Substitutions in a minibinder against bacterial Immunity protein 53

Target, Immunity protein 53: MRSIVDWLQDWTKTQIDGDWEHEQGISIGMLDNPGWILRADISNYGDFLKASEPLGRDNDEDWIDFEIRIIAKTYVYIEIFGDINKLNQILHSFKAIIEELEEIEKRGIGILSSQRIKEIIDSVSQSLKKKS

Starting minibinder: GIKEKVDMLRQLVEDLKALIEEVKAGGDPADYLQRRDGLDSDVDDVYDEYEALVAALGAENYPDLVAEFEALLKEFADLDKEFVYEYYNLKYSR

Computed backbone of the complex, before any changes:
Amino acid sequence: MRSIVDWLQDWTKTQIDGDWEHEQGISIGMLDNPGWILRADISNYGDFLKASEPLGRDNDEDWIDFEIRIIAKTYVYIEIFGDINKLNQILHSFKAIIEELEEIEKRGIGILSSQRIKEIIDSVSQSLKKKS
Amino acid sequence: GIKEKVDMLRQLVEDLKALIEEVKAGGDPADYLQRRDGLDSDVDDVYDEYEALVAALGAENYPDLVAEFEALLKEFADLDKEFVYEYYNLKYSR
């Protein structure tokens, strides 16, 4: 069974094209209060995405959120954010989101909606609780 | 012309830089998100006009301006990443 880190490395290798990795690529960093942010250039899936709603949260200590950014109708980024305990869920959510985008791409039709992304993130949370 | 669109985009980059500095200084997160969304809309409008001009005039005839416009878009994207970082730090520090 491959780890989530192995999956991320494999996925990243599929994105390297001489430009992607030197421009935005993928980054994982810390927020000051404290927390995690993953940002990835997913412009290659842009035909299957729409800009998401503004960010919002009810609970400052237990939260995960996301945003799809489209700049100049060309650059498409996903950002997934969470509190300090959310790194594993962020990584697994990113994987699940990418896998769904790849299924849509194989079918050649569809949009991955922000509501569906929220459902994926929630489903990942439930799956991780059952496996712990 | 194309140079006018480059100049407009350069101003939008500077506006986002200024917005980021306001976010770092603290204030109302809801106001900042709305202003970022306004800048995004302005960039999209400038981009549409730029693309129409490049299509009509030929990118090969204006290589320096095309390169500058592309560099400014990349800079805007980099600054947008910084905006999100600072915005989340402000919003969730409350």

The binder lays its second and third helices across the target's β-strands and neighboring loops. Helix 2 faces target E67, R69 and the loop carrying A72 and K73. Helix 3 runs from target I71, Y75 and Y77, past E79 and F81, to the loop at D32 and N33, so the site mixes nonpolar patches with charged groups. Every structure and outcome here is computed, and none comes from a measurement. Each round makes one substitution in the baseline, meaning the best binder so far.

Round 1 is D44N in helix 2, where the aspartate hydrogen-bonds to the backbone of target A72. Predicted affinity is about the same, and the baseline stays. Asparagine keeps that bond, suggesting that the charge is dispensable. Farther away, binder Y92 loses contact with target W63.

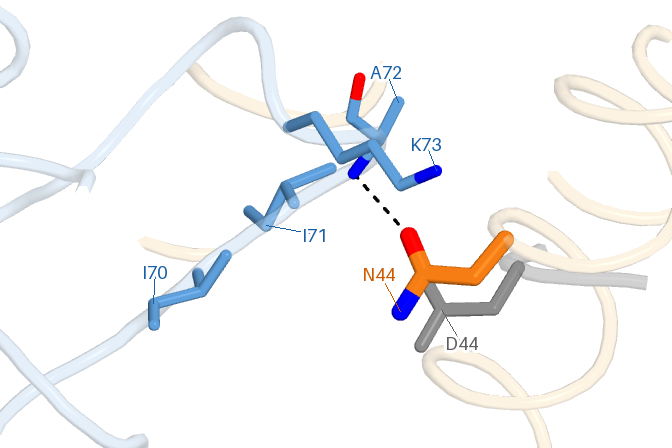
D44N beside target I71, A72 and K73, with the old side chain in gray, the new one in orange and target residues in blue. The close-ups each come from a single predicted structure, whose polar contacts are dashed; the text goes by what most predictions agree on, which may be fewer bonds.

Round 2 tries K74R in helix 3, on a lysine that rests against target E23. The substitution is computed to be neutral and is not kept. Arginine adds a salt bridge to E23, but the pairing may only just repay the cost of taking both groups partly out of water.

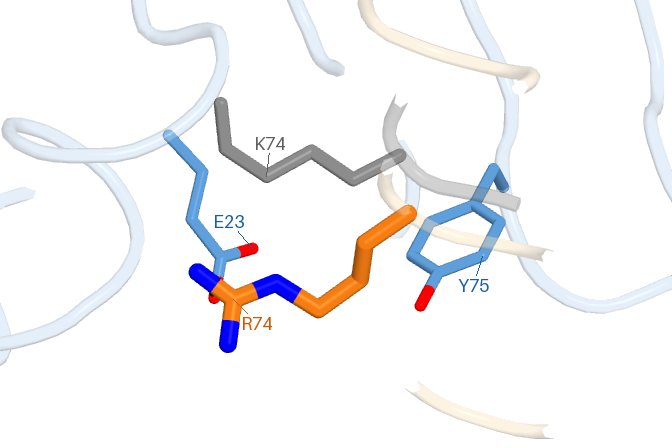
K74R with target E23 and Y75.

Round 3 makes A77V in helix 3, where the alanine touches target Y77. This is predicted to strengthen binding, and it enters the baseline. Valine reaches target Q24 and I71 as well as Y77, and its backbone hydrogen-bonds to target R39. Binder D48 also settles against target K73. The extra methyl groups probably fill space that alanine leaves empty.

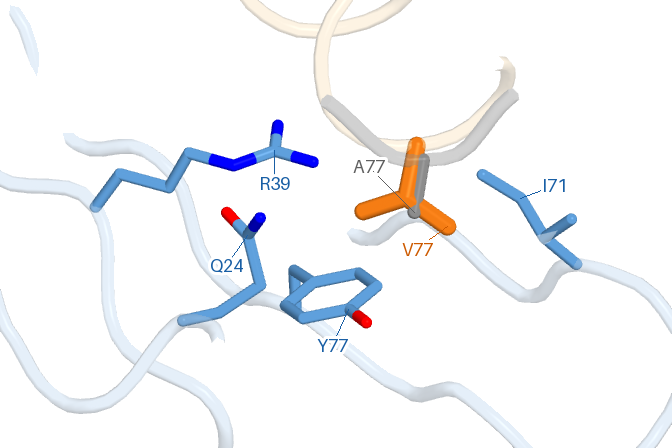
A77V among target Q24, R39, I71 and Y77.

Round 4, D40T, replaces a helix 2 aspartate that forms a salt bridge with target R69. Predicted affinity is higher, so T40 is carried forward. Threonine hydrogen-bonds to the same arginine. That exchange alone does not explain the gain, though with binder D80 already paired with R69, a neutral partner may be cheaper to bury than another carboxylate.

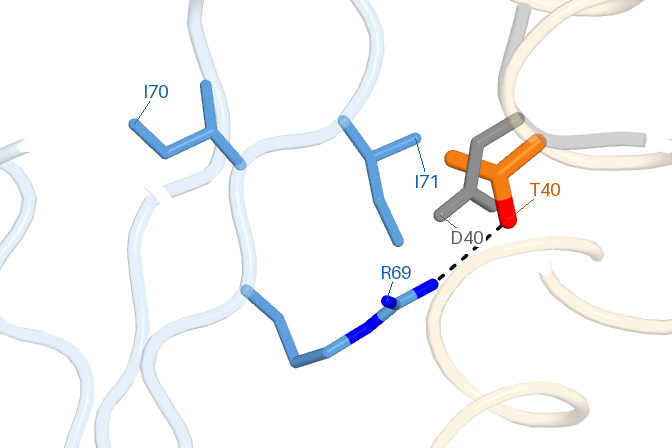
D40T next to target R69, I70 and I71.

Round 5 tests Y47K in helix 2, where the tyrosine lies against target A72. Affinity is expected to change little, and tyrosine stays. Lysine still touches A72 and hydrogen-bonds to its backbone and to target T74, while the backbone of binder K81 gains a bond to target Y77. The aromatic ring appears to be replaceable.

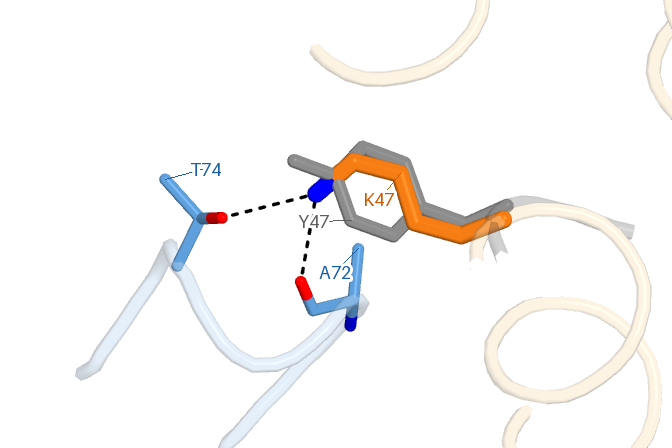
Y47K with target A72 and T74.

Round 6 is R94Q at the binder's C-terminus, where the arginine has no lasting contact with the target. It is computed to make no real difference and is set aside. Glutamine finds no stable partner either, which is the likely reason.

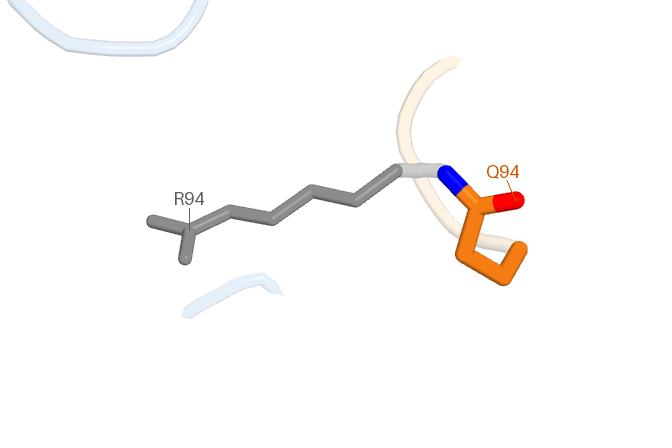
R94Q, with the old binder overlaid on the new pose and no target residue near enough to draw.

Round 7 introduces K81P in helix 3. The lysine hydrogen-bonds to target Q24, lies along target R39 and Y77, and bonds to R39 through its backbone. Predicted binding is roughly unchanged, and the baseline keeps lysine. Proline retains only the packing against R39, while binder D80 gains packing against target Y77. Since proline also tends to disturb helices, the contacts do not explain this tolerance.

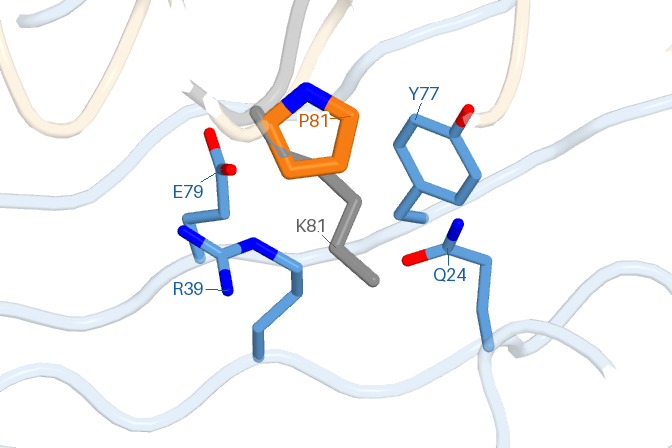
K81P near target Q24, R39, Y77 and E79.

Round 8 makes D80L in helix 3. This aspartate forms a salt bridge with target R69, hydrogen-bonds to target Y77 and touches target I71. The substitution is predicted to diminish binding and is dropped. Leucine keeps only the I71 contact, and binder T40 loses its bond to R69 too. The likely cost is leaving the arginine short of polar partners.

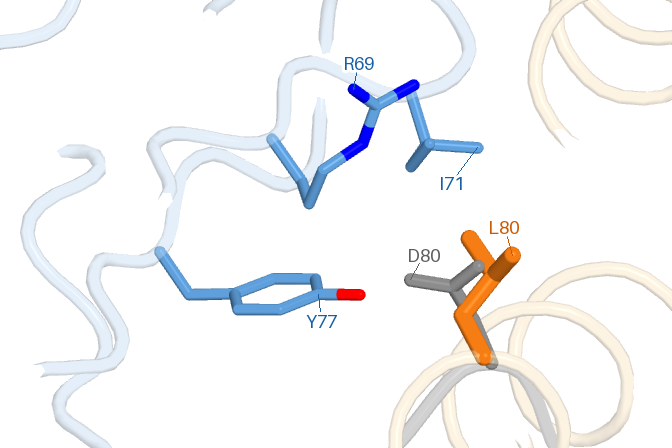
D80L with target R69, I71 and Y77.

Round 9, D44L, returns to the aspartate bonded to the backbone of target A72. Predicted affinity is much lower, so D44 remains. Leucine leans on target I71, and binder Y47 picks up contact with target K73, but the backbone bond is gone. Because asparagine keeps that bond and is tolerated, losing it probably matters more than losing the charge.

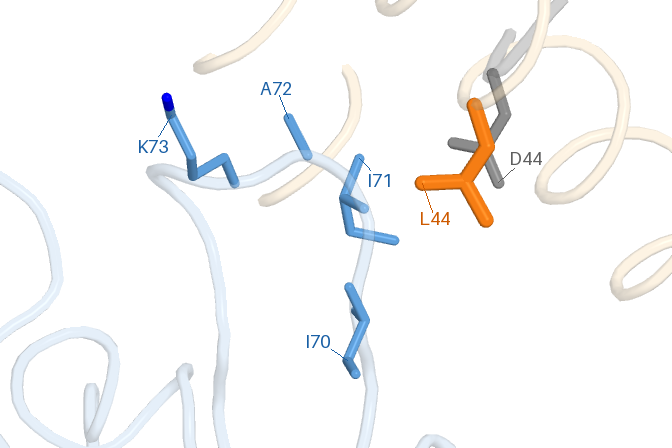
D44L beside target I71, A72 and K73.

Round 10 tries V77W, on a valine that now sits against target I71, Y75 and Y77. This is computed to be strongly unfavorable, and valine is retained. Tryptophan touches the same residues plus target Q24 and D41. A longer contact list need not mean a better fit: the indole is probably too bulky for a space that alanine underfills and valine suits.

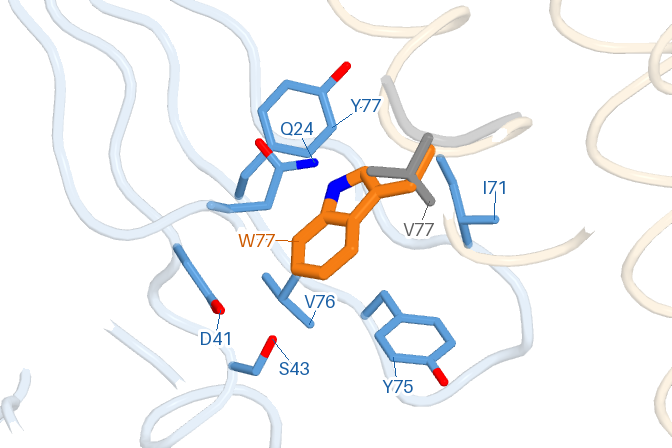
V77W among target Q24, D41, I71, Y75 and Y77.

Round 11 is L73V in helix 3, where the leucine contacts target A72 and Y75. No appreciable change in affinity is predicted, and the baseline stands. The shorter valine reaches only Y75, which suggests that touching A72 from here adds little.

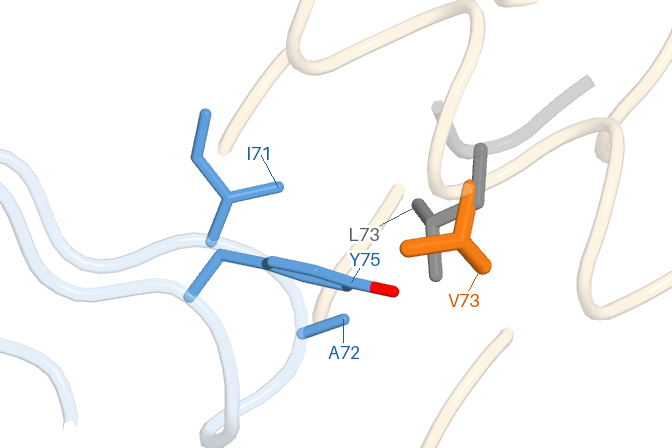
L73V with target I71, A72 and Y75.

Round 12 tests V84S in helix 3, where the valine presses against target E79. It is predicted to boost binding greatly and joins the baseline. Serine hydrogen-bonds to E79 and touches target F81. Binder Y88 also gains packing and a hydrogen bond with target E67, and binder N89 bonds to the backbone of target N33. A small hydroxyl side chain likely suits the carboxylate better and lets this end of the helix sit closer.

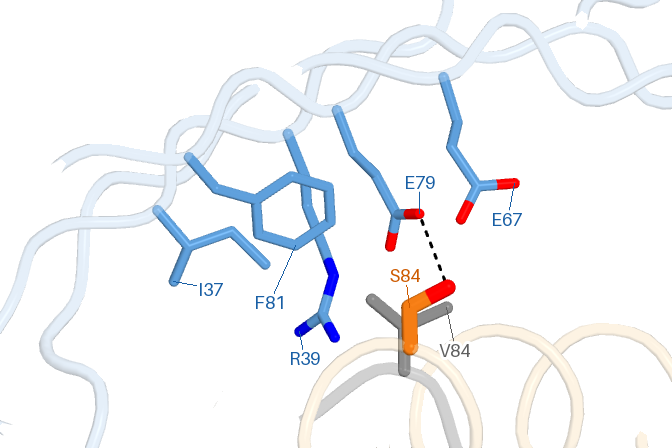
V84S near target R39, E67, E79 and F81.

Round 13, S84I, replaces that serine, with its bond to target E79 and its contact with F81. The substitution is expected to reduce affinity sharply, so serine stays. Isoleucine touches target E67, E79 and F81 but cannot supply the hydrogen bond. Binder Y88 loses its packing against E67, and binder N89 loses contacts with target L31 and N33. New contacts from binder D37 to target E53, and from binder D78 and K81 to target Q24, do not compensate. As with valine, nonpolar bulk beside the glutamate seems to be the problem.

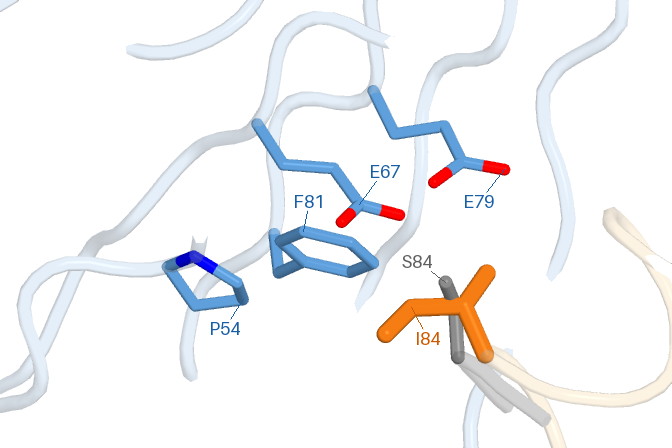
S84I with target P54, E67, E79 and F81.

Round 14 repeats D44N on the current baseline, where the aspartate still bonds to the backbone of target A72. It is again computed to be neutral and is not adopted. The bond survives, binder E51 gains a salt bridge to target K73, and binder V77 gains contact with target Y77. This supports the idea that position 44 needs hydrogen bonding more than charge.

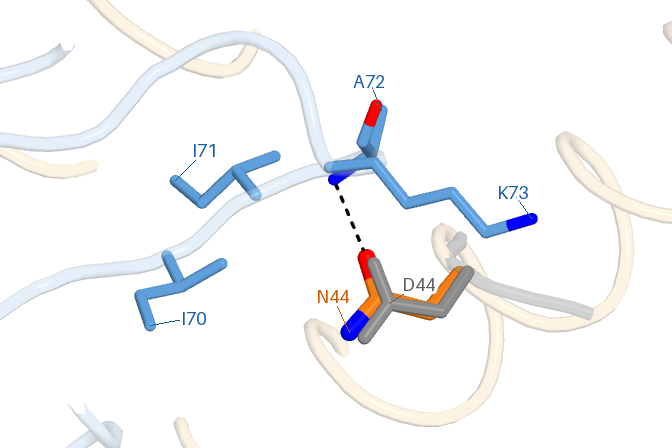
D44N alongside target I70, I71, A72 and K73.

Round 15 makes D37S in helix 2. The aspartate forms a salt bridge with target R69 but also lies near the like charge of target E53. Binding is predicted to weaken, and D37 is kept. Serine only grazes E53, and binder N89 loses its contacts with target L31 and N33. The attraction to R69 apparently outweighs the repulsion from E53.

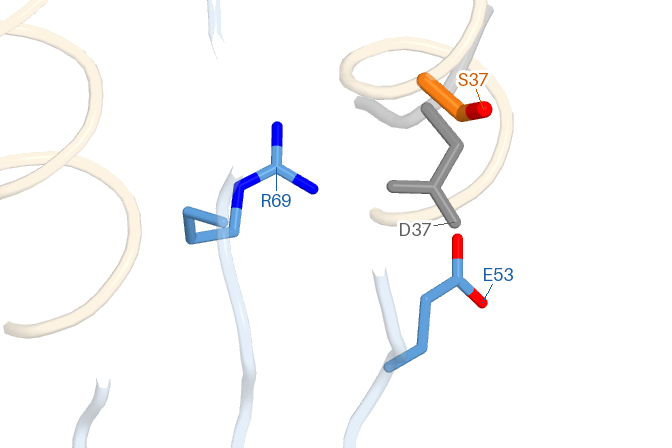
D37S with target E53 and R69.

Round 16 tries K81M, on the lysine that bonds to target Q24 and lies along target R39 and Y77. Predicted affinity holds about level, leaving the baseline as it is. Methionine rests against all of these and keeps the backbone bond to R39, although the Q24 hydrogen bond is lost, as is the bond from binder N89 to target N33. Together with proline, this suggests that the lysine's charge contributes little.

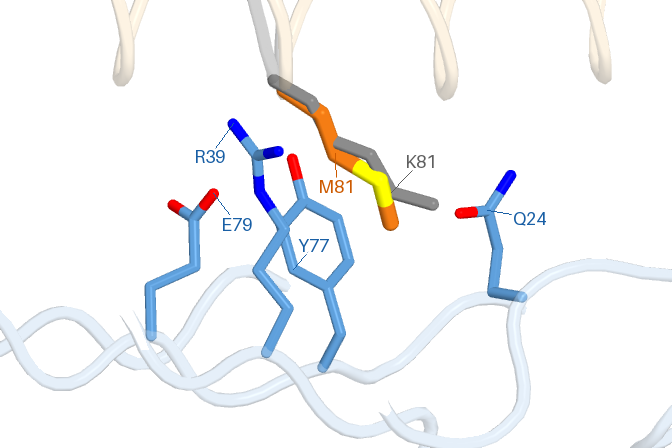
K81M near target Q24, R39, Y77 and E79.

Round 17 is A56E, at a helix 2 alanine with no persistent target contact. It is expected to leave affinity much the same and is not carried forward. Glutamate does not engage the target either, presumably because the position lies outside the interface.

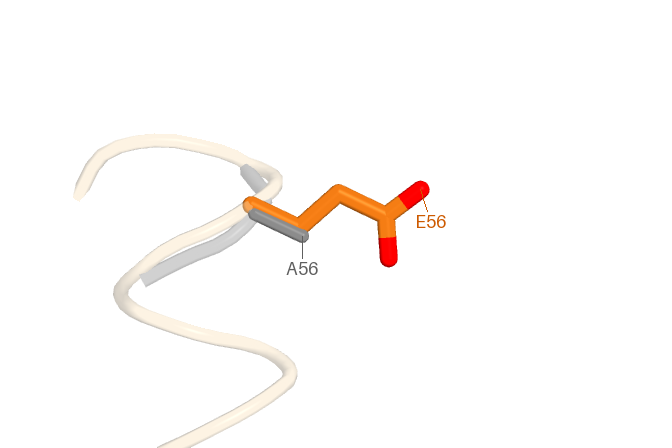
A56E, with no target residue close enough to show.

The best design overall carries D40T, A77V and V84S, and its predicted affinity is far higher than that of the starting binder. Its interface is modelled with confidence.

Final sequence: GIKEKVDMLRQLVEDLKALIEEVKAGGDPADYLQRRDGLTSDVDDVYDEYEALVAALGAENYPDLVAEFEALLKEFVDLDKEFSYEYYNLKYSR

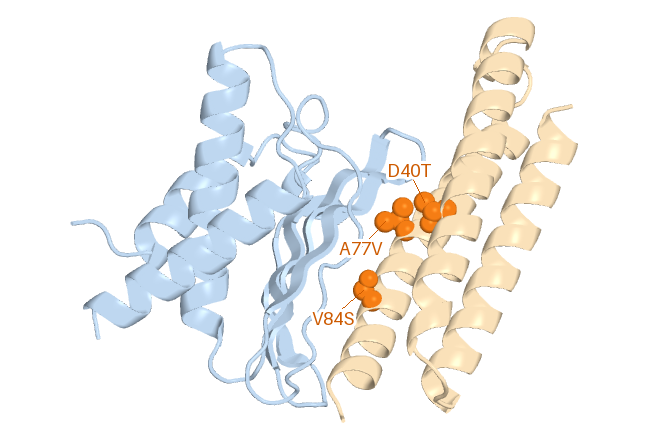
The whole final complex, with the target in pale blue, the binder in pale orange and the side chains that differ from the start as orange spheres.

For this target, the predictions favor a close match of size and polarity along helix 3. Binder position 84 does best with a small hydrogen-bond donor facing target E79, serine being far ahead of valine or isoleucine. Position 77 prefers a modest nonpolar side chain against target I71 and the nearby tyrosines, with valine ahead of alanine and far ahead of tryptophan.

Around target R69, the models favor aspartates at binder positions 37 and 80 and a neutral threonine at 40. Binder position 44 needs a group that can bond to the backbone of target A72, and either aspartate or asparagine serves. Binder F76, Y85, Y88, N89 and Y92 also line the modelled interface, but no round tests them. Binder positions 47, 56, 73, 74, 81 and 94 tolerate the substitutions tried without a predicted gain. What the predictions advise against is overfilling position 77, removing the acid at 37, and trading polar contacts for hydrophobic bulk at 44, 80 or 84.